# Edits to an antibody Fv against a PWWP domain

The target was the PWWP domain of PWWP domain-containing protein 3 from Schizosaccharomyces pombe.

Target sequence: NGEYVLAKMSSFPWWPARVASQKSIPTEVRERLKRNFRMDNGIFVQFLPSRDYAIISSSNVLPLTVD

Starting heavy and light chains, each numbered sequentially: VH: EVQLVESGGGLVQPGGSLRLSCAASGFFFGLAYMNWVRQAPGKGLEWVGEIRTKEDSYTTHYAESVKGRFTISRDDSKNSLYLQMNSLKTEDTAVYYCARDKPSSNFPLVNPGGFAPWGQGTTVTVSS VL: DIVMTQTPLSLSVTPGQPASISCKSSQSLLDSDGYSQLNWVLQKPGQSPQRLIYEASYRVSGVPDRFSGSGSGTDFTLKISRVEAEDVGVYYCMQSLSGSTFGQGTKLEIK

Predicted complex (target, then binder):
């Protein structure tokens, strides 16, 4: 929760994001993501700096490590 | 930082043409509907048109006041939005802004609406 | 085109007092998910416009909670519970269901 990651969307490069808990996401966002996108094992992320929310498959999420 | 930077404005005579550009960064440009909005001196905001995403076949829509004269296009590989303005009239004099709208509805993104900064605008003056 | 009608077109408010702006659309703004595609936009003097409220009632991140939006379908209201000096500017409602169209704007001034 809250950790920085790289998340991969489709044809885009790995993009910086923060892991978001369902509790920390506005209710309307969570409901839209779950209703409109079927993903049983998805991780909620917030991309940066845009603050777009998404559900991303765990295989498309990597921890962002510091040098 | 999400940024939108408009350019290409200037002074042009009635009947002339001008092409505006908008450079975008900090968000998934190719997944966002993009808009042009203008503001004539001392007047309110007026929507000019929109262009949708590749998923929506880049469909465009225009305000009646500009339909047939203005063309919106985008280059997703350059994160750039364009407005080609032809047959310009004095009524087209305004500051032109580009603005991000919501992501495409068919992609797994939800934006809480908070990151549609408008650029600083670029000024178009149509005058004899 | 969807026509957006705002009232009032001008407001003069004593600091600390509430303000309310109404917006009506010529057709329903409900999308297929049941959300009203209605936005409130503020243009402060000398600045570019900024979005305050999206989908009728959701505040953009960083917008103070004294701003609230309500309404659904065709009738919408923006309320400011306690107006502050920094709130001056022109407030627009804007539909984003089909293209984007703006109301006429409401100029908010401090008495």

All structures and binding outcomes here came from computed predictions, not from measurements.

## Methionine in place of heavy Phe28, glutamate in place of heavy Asn106

This pair was predicted to be harmless, but brought no gain and was not kept. In CDR-H1, heavy Phe28 had rested against target Met9, Phe12, Trp15 and Phe47. Methionine reached all but Met9, suggesting that this hydrophobic patch did not require an aromatic partner. In CDR-H3, heavy Asn106 had only grazed target Phe37, and glutamate found no lasting contact.

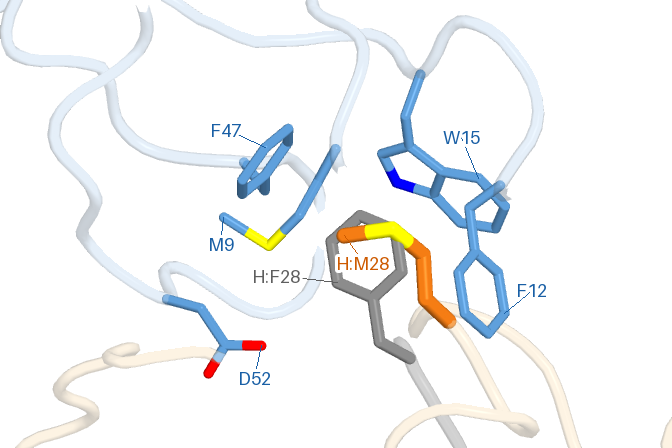
Methionine (orange) in place of heavy Phe28 (gray), with target Met9, Phe12, Trp15 and Phe47 (blue). Throughout, dashed lines are the polar contacts of just the one model drawn; the text follows the consensus of the predictions, so the two can differ.

## Tyrosine in place of heavy Ser105

The variant came out level in the prediction, and the starting design stayed. Neither side chain at this CDR-H3 position engaged the target steadily, so the added ring apparently had nothing to pack against.

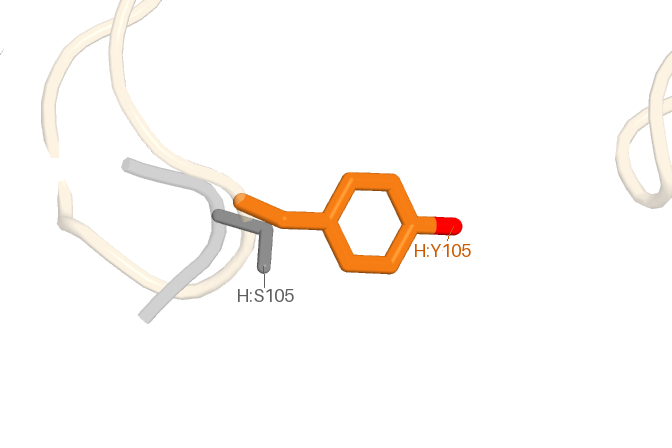
Tyrosine in place of heavy Ser105, with no target residue near enough to draw.

## Tyrosine in place of heavy Phe107, proline in place of heavy Asn111

These CDR-H3 edits were predicted to be harmful and were dropped. Heavy Phe107 had brushed target Phe37, while heavy Asn111 had hydrogen-bonded to target Asp52. Proline cannot donate such a bond and restricts the backbone, but the variant could not be placed reliably, leaving the cause uncertain.

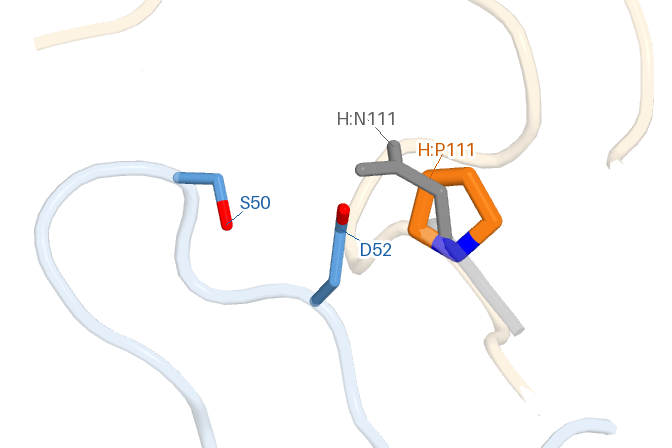
Proline in place of heavy Asn111, with target Ser50 and Asp52.

## Aspartate in place of heavy Leu31, tyrosine in place of heavy Pro108

The variant was expected to be a weaker binder than the start and was discarded. Heavy Leu31 in CDR-H1 had lain against target Met9 and Phe12, and heavy Pro108 in CDR-H3 against target Met9 and Phe37. A charge beside nonpolar residues or an oversized ring might have interfered, though the modelled complex was too uncertain to tell.

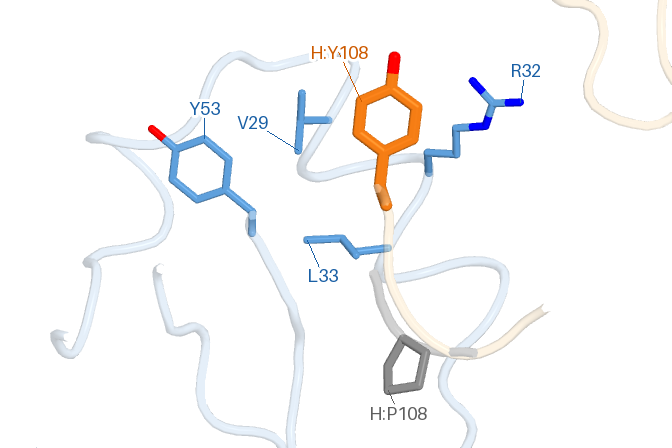
Tyrosine in place of heavy Pro108, with the old binder laid onto the new pose beside target Val29, Arg32, Leu33 and Tyr53.

## Alanine in place of heavy Leu31

This edit came out far ahead in the prediction, giving the best design so far. Alanine kept leucine's contact with target Phe12 and gave up target Met9, while heavy Phe107 gained packing against Phe12. The smaller side chain may have made room for CDR-H3 to settle onto this target loop.

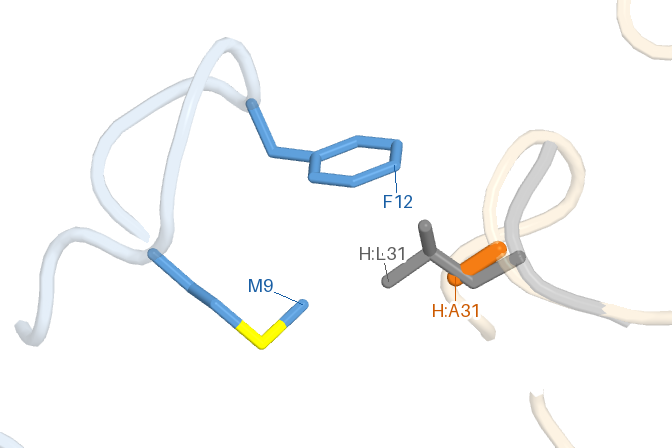
Alanine in place of heavy Leu31, with target Met9 and Phe12.

## Tyrosine in place of heavy Phe107, asparagine in place of heavy Pro112

The variant was predicted to bind slightly more tightly, and both edits were carried forward. Tyrosine covered target Met9, Ser10 and Phe12, as phenylalanine had. In CDR-H3, heavy Asn112 only skimmed target Val29 and Tyr53, where proline had packed, and heavy Asn111 lost its hydrogen bond to target Asp52. These contacts did not explain the small gain.

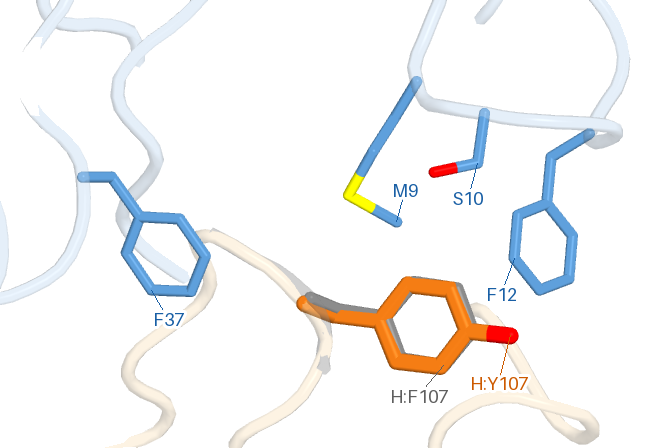
Tyrosine in place of heavy Phe107, with target Met9, Ser10, Phe12 and Phe37.

## Isoleucine in place of heavy Phe28 and Leu109, proline in place of heavy Asn111

Together these edits fell behind the best design so far in the prediction and were dropped. Heavy Ile28 held the aromatic patch but lost target Met9. In CDR-H3, heavy Ile109 retained target Met9, Phe47 and Asp52 and added Ala54. Heavy Pro111 scarcely reached target Asp52, against which asparagine had packed, and heavy Pro108 lost target Phe37. A reshaped loop may have been responsible, although no edit was isolated.

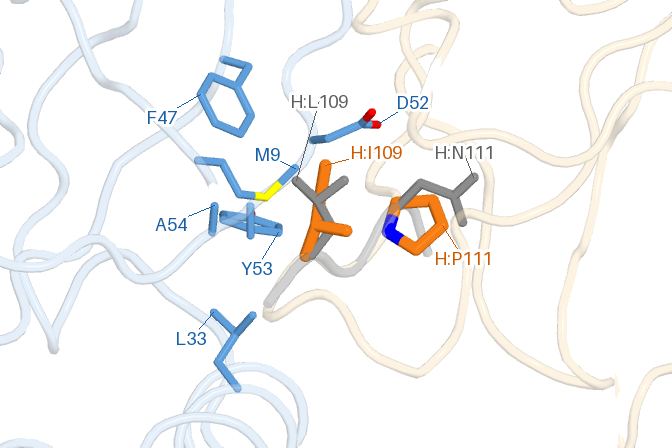
Isoleucine in place of heavy Leu109 and proline in place of heavy Asn111, with target Met9, Phe47, Asp52 and Ala54.

## Leucine in place of heavy Tyr107, tryptophan in place of heavy Pro108, phenylalanine in place of heavy Leu109

Much weaker binding was predicted, and none of these edits was kept. The original stretch had packed against target residues including Met9, Phe12, Phe37 and Phe47, with a backbone hydrogen bond between heavy Pro108 and target Ile55. The larger rings may have crowded this surface, but no dependable structure emerged to show it.

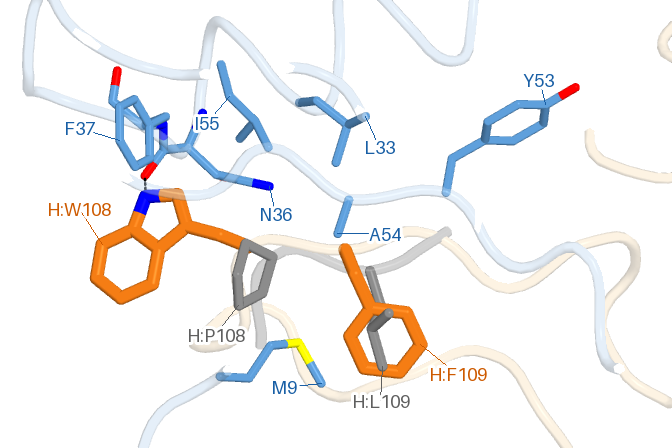
Tryptophan in place of heavy Pro108 and phenylalanine in place of heavy Leu109, with target Met9, Leu33, Phe37, Tyr53 and Ile55.

## Leucine in place of heavy Ser105

Predicted binding was essentially unchanged, so serine stayed. Leucine, like serine, only grazed target Phe37. As with tyrosine earlier, a larger side chain here seemed too peripheral to bury useful surface.

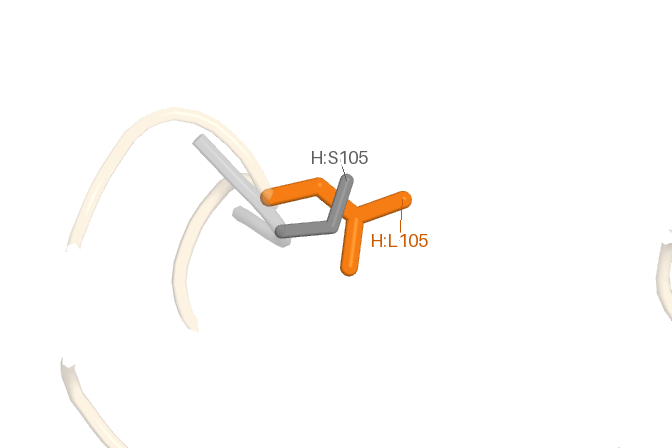
Leucine in place of heavy Ser105, with no target residue near enough to draw.

## Tyrosine in place of heavy Asn106, glycine in place of heavy Pro108, valine in place of light Leu30

The combination was predicted to be harmless and was not adopted. Heavy Tyr106 had no steady target contact, nor did either residue at light position 30 in CDR-L1. Glycine gave up proline's packing on target Met9, Phe37 and Met39 and its backbone bond to target Ile55. New hydrogen bonds, from heavy Asn111 to target Asp52 and from light Tyr35 to target Arg35, may have compensated.

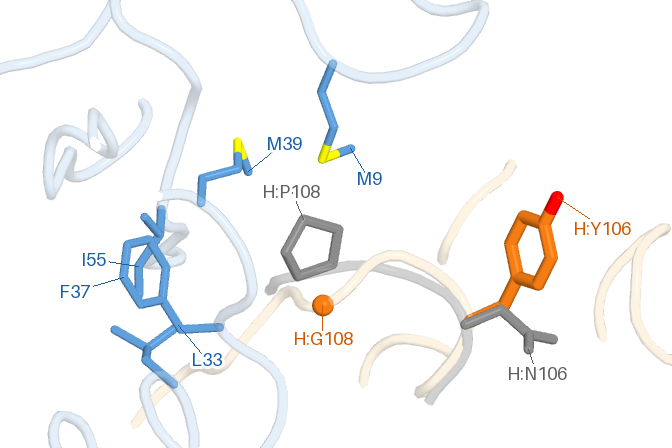
Glycine in place of heavy Pro108 and tyrosine in place of heavy Asn106, with target Met9, Phe37, Met39 and Ile55.

## Phenylalanine in place of heavy Tyr107

This reversal came out about even in the prediction, and tyrosine was retained. Both rings lay against target Met9, Ser10 and Phe12, implying that the hydroxyl contributed little.

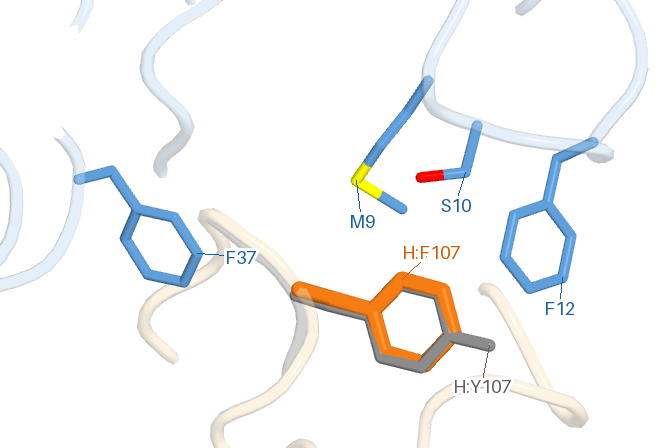
Phenylalanine in place of heavy Tyr107, with target Met9, Ser10, Phe12 and Phe37.

## Isoleucine in place of heavy Phe28, proline in place of heavy Ser105, glycine in place of heavy Ala116

The variant was expected to be a stronger binder and became the best design so far. Heavy Ile28 kept target Phe12, Trp15 and Phe47 but not Met9. Heavy Pro105 hardly reached target Phe37, and heavy Gly116, like alanine, made no steady contact. The unedited heavy Asn112, however, now packed against target Arg51, hydrogen-bonded to its backbone, and formed a backbone hydrogen bond with target Asp52. Altered CDR-H3 flexibility may have seated the loop better, but no single edit could be credited.

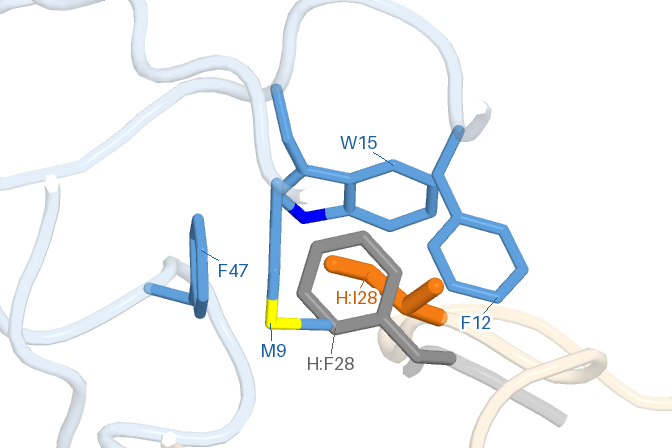
Isoleucine in place of heavy Phe28, with target Met9, Phe12, Trp15 and Phe47.

## Tryptophan in place of heavy Gly26, valine in place of heavy Asn112, glutamate in place of light Tyr35

This set was predicted to be very harmful and was discarded. In CDR-H1, tryptophan traded glycine's backbone bond with target Ser50 for packing on target Pro49. Valine kept target Tyr53 but lost the bonds to target Arg51 and Asp52. In CDR-L1, glutamate lost tyrosine's packing against Glu28 and Arg32 on the target helix, perhaps repelled by the former. Losses at separate sites probably added up.

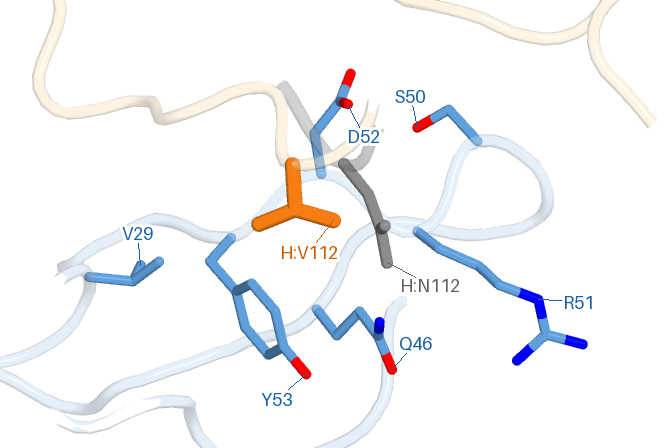
Valine in place of heavy Asn112, with target Arg51, Asp52 and Tyr53.

## Phenylalanine in place of heavy Asn112

The variant was predicted to bind about as tightly, and asparagine stayed. Phenylalanine lost the hydrogen bond to the backbone of target Arg51, but preserved packing on target Arg51 and Tyr53 and the backbone bond to target Asp52. The lost bond thus appeared dispensable when the other contacts held.

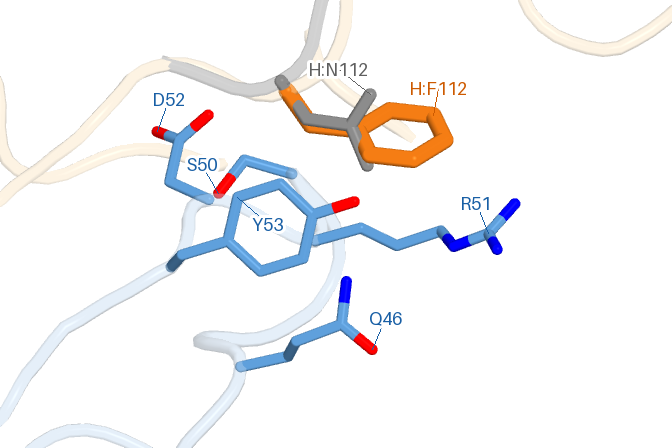
Phenylalanine in place of heavy Asn112, with target Arg51, Asp52 and Tyr53.

## Valine in place of heavy Asn112

On its own, this edit came out behind in the prediction and was dropped. Valine touched only target Tyr53, losing target Arg51 and Asp52, and the salt bridge from light Asp33 to target Arg35 also disappeared. A short side chain that branches next to the backbone may have fitted this target strand less well than asparagine or phenylalanine.

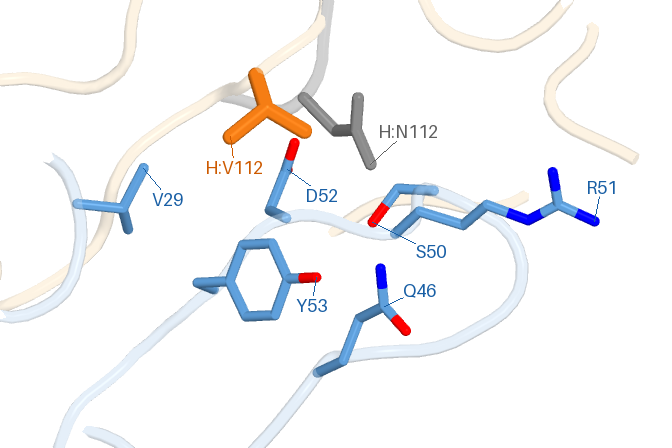
Valine in place of heavy Asn112, with target Val29, Arg51, Asp52 and Tyr53.

## Phenylalanine in place of heavy Tyr107, proline in place of heavy Asn112

With these starting residues restored, the variant was predicted to bind more weakly and was not kept. Phenylalanine matched tyrosine's contacts, whereas proline, like valine, held target Tyr53 alone. Light Asp33 again lost its salt bridge. Because the phenylalanine edit had been neutral in an earlier design, proline was the likelier cause.

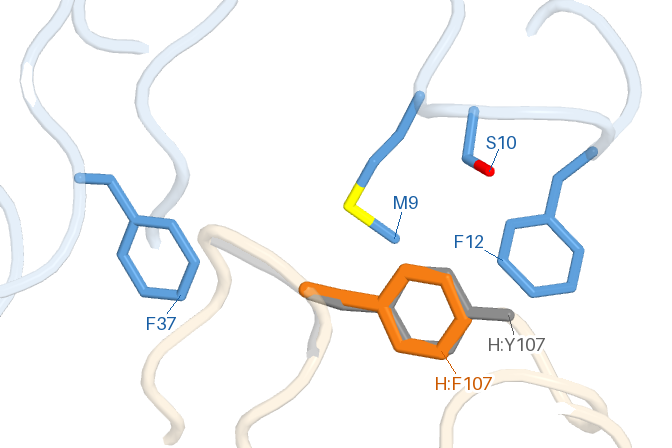
Phenylalanine in place of heavy Tyr107, with target Met9, Ser10, Phe12 and Phe37.

## Methionine in place of heavy Ile28, proline in place of heavy Asn111

The pair was expected to give a weaker binder and was dropped. Methionine added target Met9 to isoleucine's contacts, and proline, like asparagine, only brushed target Asp52. Along CDR-H3, however, heavy Tyr107 lost target Ser10, heavy Pro108 lost target Met39, and heavy Asn112 lost its bond to target Arg51. Proline may have distorted the loop, though it was never tested alone.

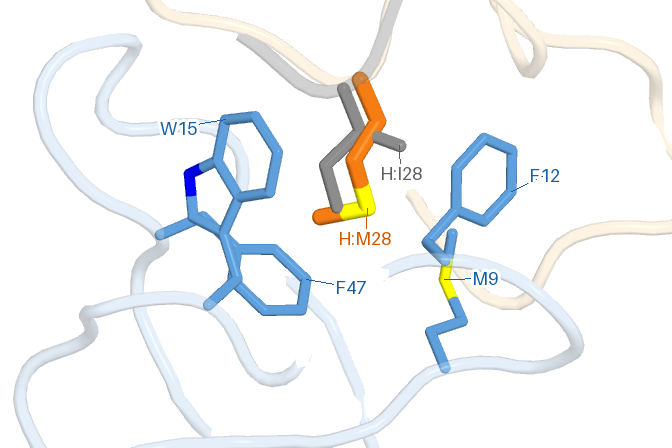
Methionine in place of heavy Ile28, with target Met9, Phe12, Trp15 and Phe47.

## Proline in place of heavy Ile28, phenylalanine in place of heavy Tyr107, glycine in place of heavy Pro108

The prediction put this variant far behind, and it was discarded. The replaced residues had covered much of the target's hydrophobic surface, and their successors could not be positioned with confidence. Since the phenylalanine and glycine edits had each been tolerated earlier, proline in CDR-H1 or the combination itself may have been responsible.

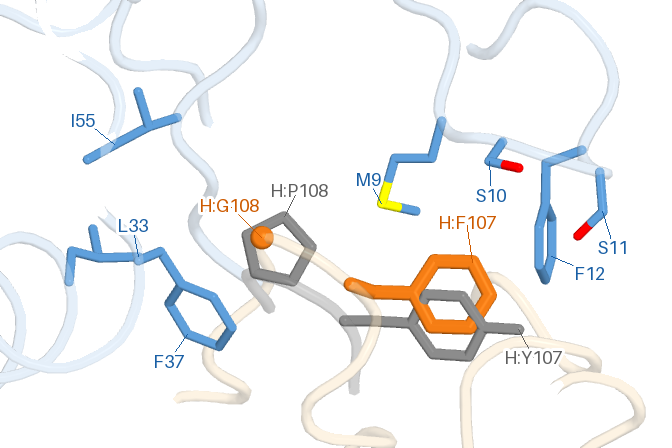
Glycine in place of heavy Pro108 and phenylalanine in place of heavy Tyr107, with target Met9, Phe12, Phe37 and Ile55.

## The final design and the target's preferences

The best design overall carried heavy Ile28, Ala31, Pro105, Tyr107, Asn112 and Gly116, with the light chain unchanged. It was predicted to bind far more tightly than the start, through a confidently modelled interface.

Final sequences: VH: EVQLVESGGGLVQPGGSLRLSCAASGFIFGAAYMNWVRQAPGKGLEWVGEIRTKEDSYTTHYAESVKGRFTISRDDSKNSLYLQMNSLKTEDTAVYYCARDKPSPNYPLVNNGGFGPWGQGTTVTVSS VL: DIVMTQTPLSLSVTPGQPASISCKSSQSLLDSDGYSQLNWVLQKPGQSPQRLIYEASYRVSGVPDRFSGSGSGTDFTLKISRVEAEDVGVYYCMQSLSGSTFGQGTKLEIK

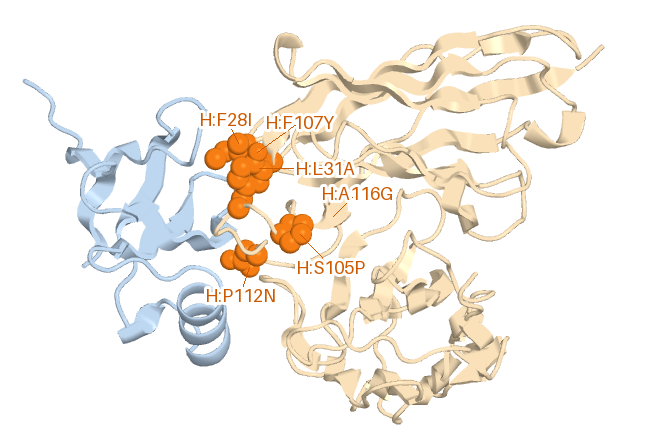
The final complex, with the target pale blue, the binder pale orange and side chains that differ from the start as orange spheres.

The predictions favored nonpolar cover for target Met9, Phe12, Trp15 and Phe47. Heavy position 28 accepted isoleucine, phenylalanine or methionine, heavy 107 took phenylalanine or tyrosine, and heavy Pro108 and Leu109 extended the packing. The clearest single gain came from a small residue, alanine, at heavy 31.

They also favored a CDR-H3 lying along the target strand from Arg51 to Ile55, with backbone hydrogen bonds at heavy Pro108, Val110 and position 112, where asparagine or phenylalanine served. Salt bridges joined heavy Arg100 to target Asp52, light Glu55 to target Arg32, and light Asp33 to target Arg35, although those binder residues were never varied.

Extra bulk at heavy 105 or 106 brought no predicted benefit. The predictions disfavored valine, and probably proline, at heavy 112, and every variant with proline at heavy 111 fell behind. Large rings at heavy 108 or 109, aspartate at heavy 31, proline at heavy 28, tryptophan at heavy 26 and glutamate at light 35 also looked best avoided, though each was seen only alongside other edits.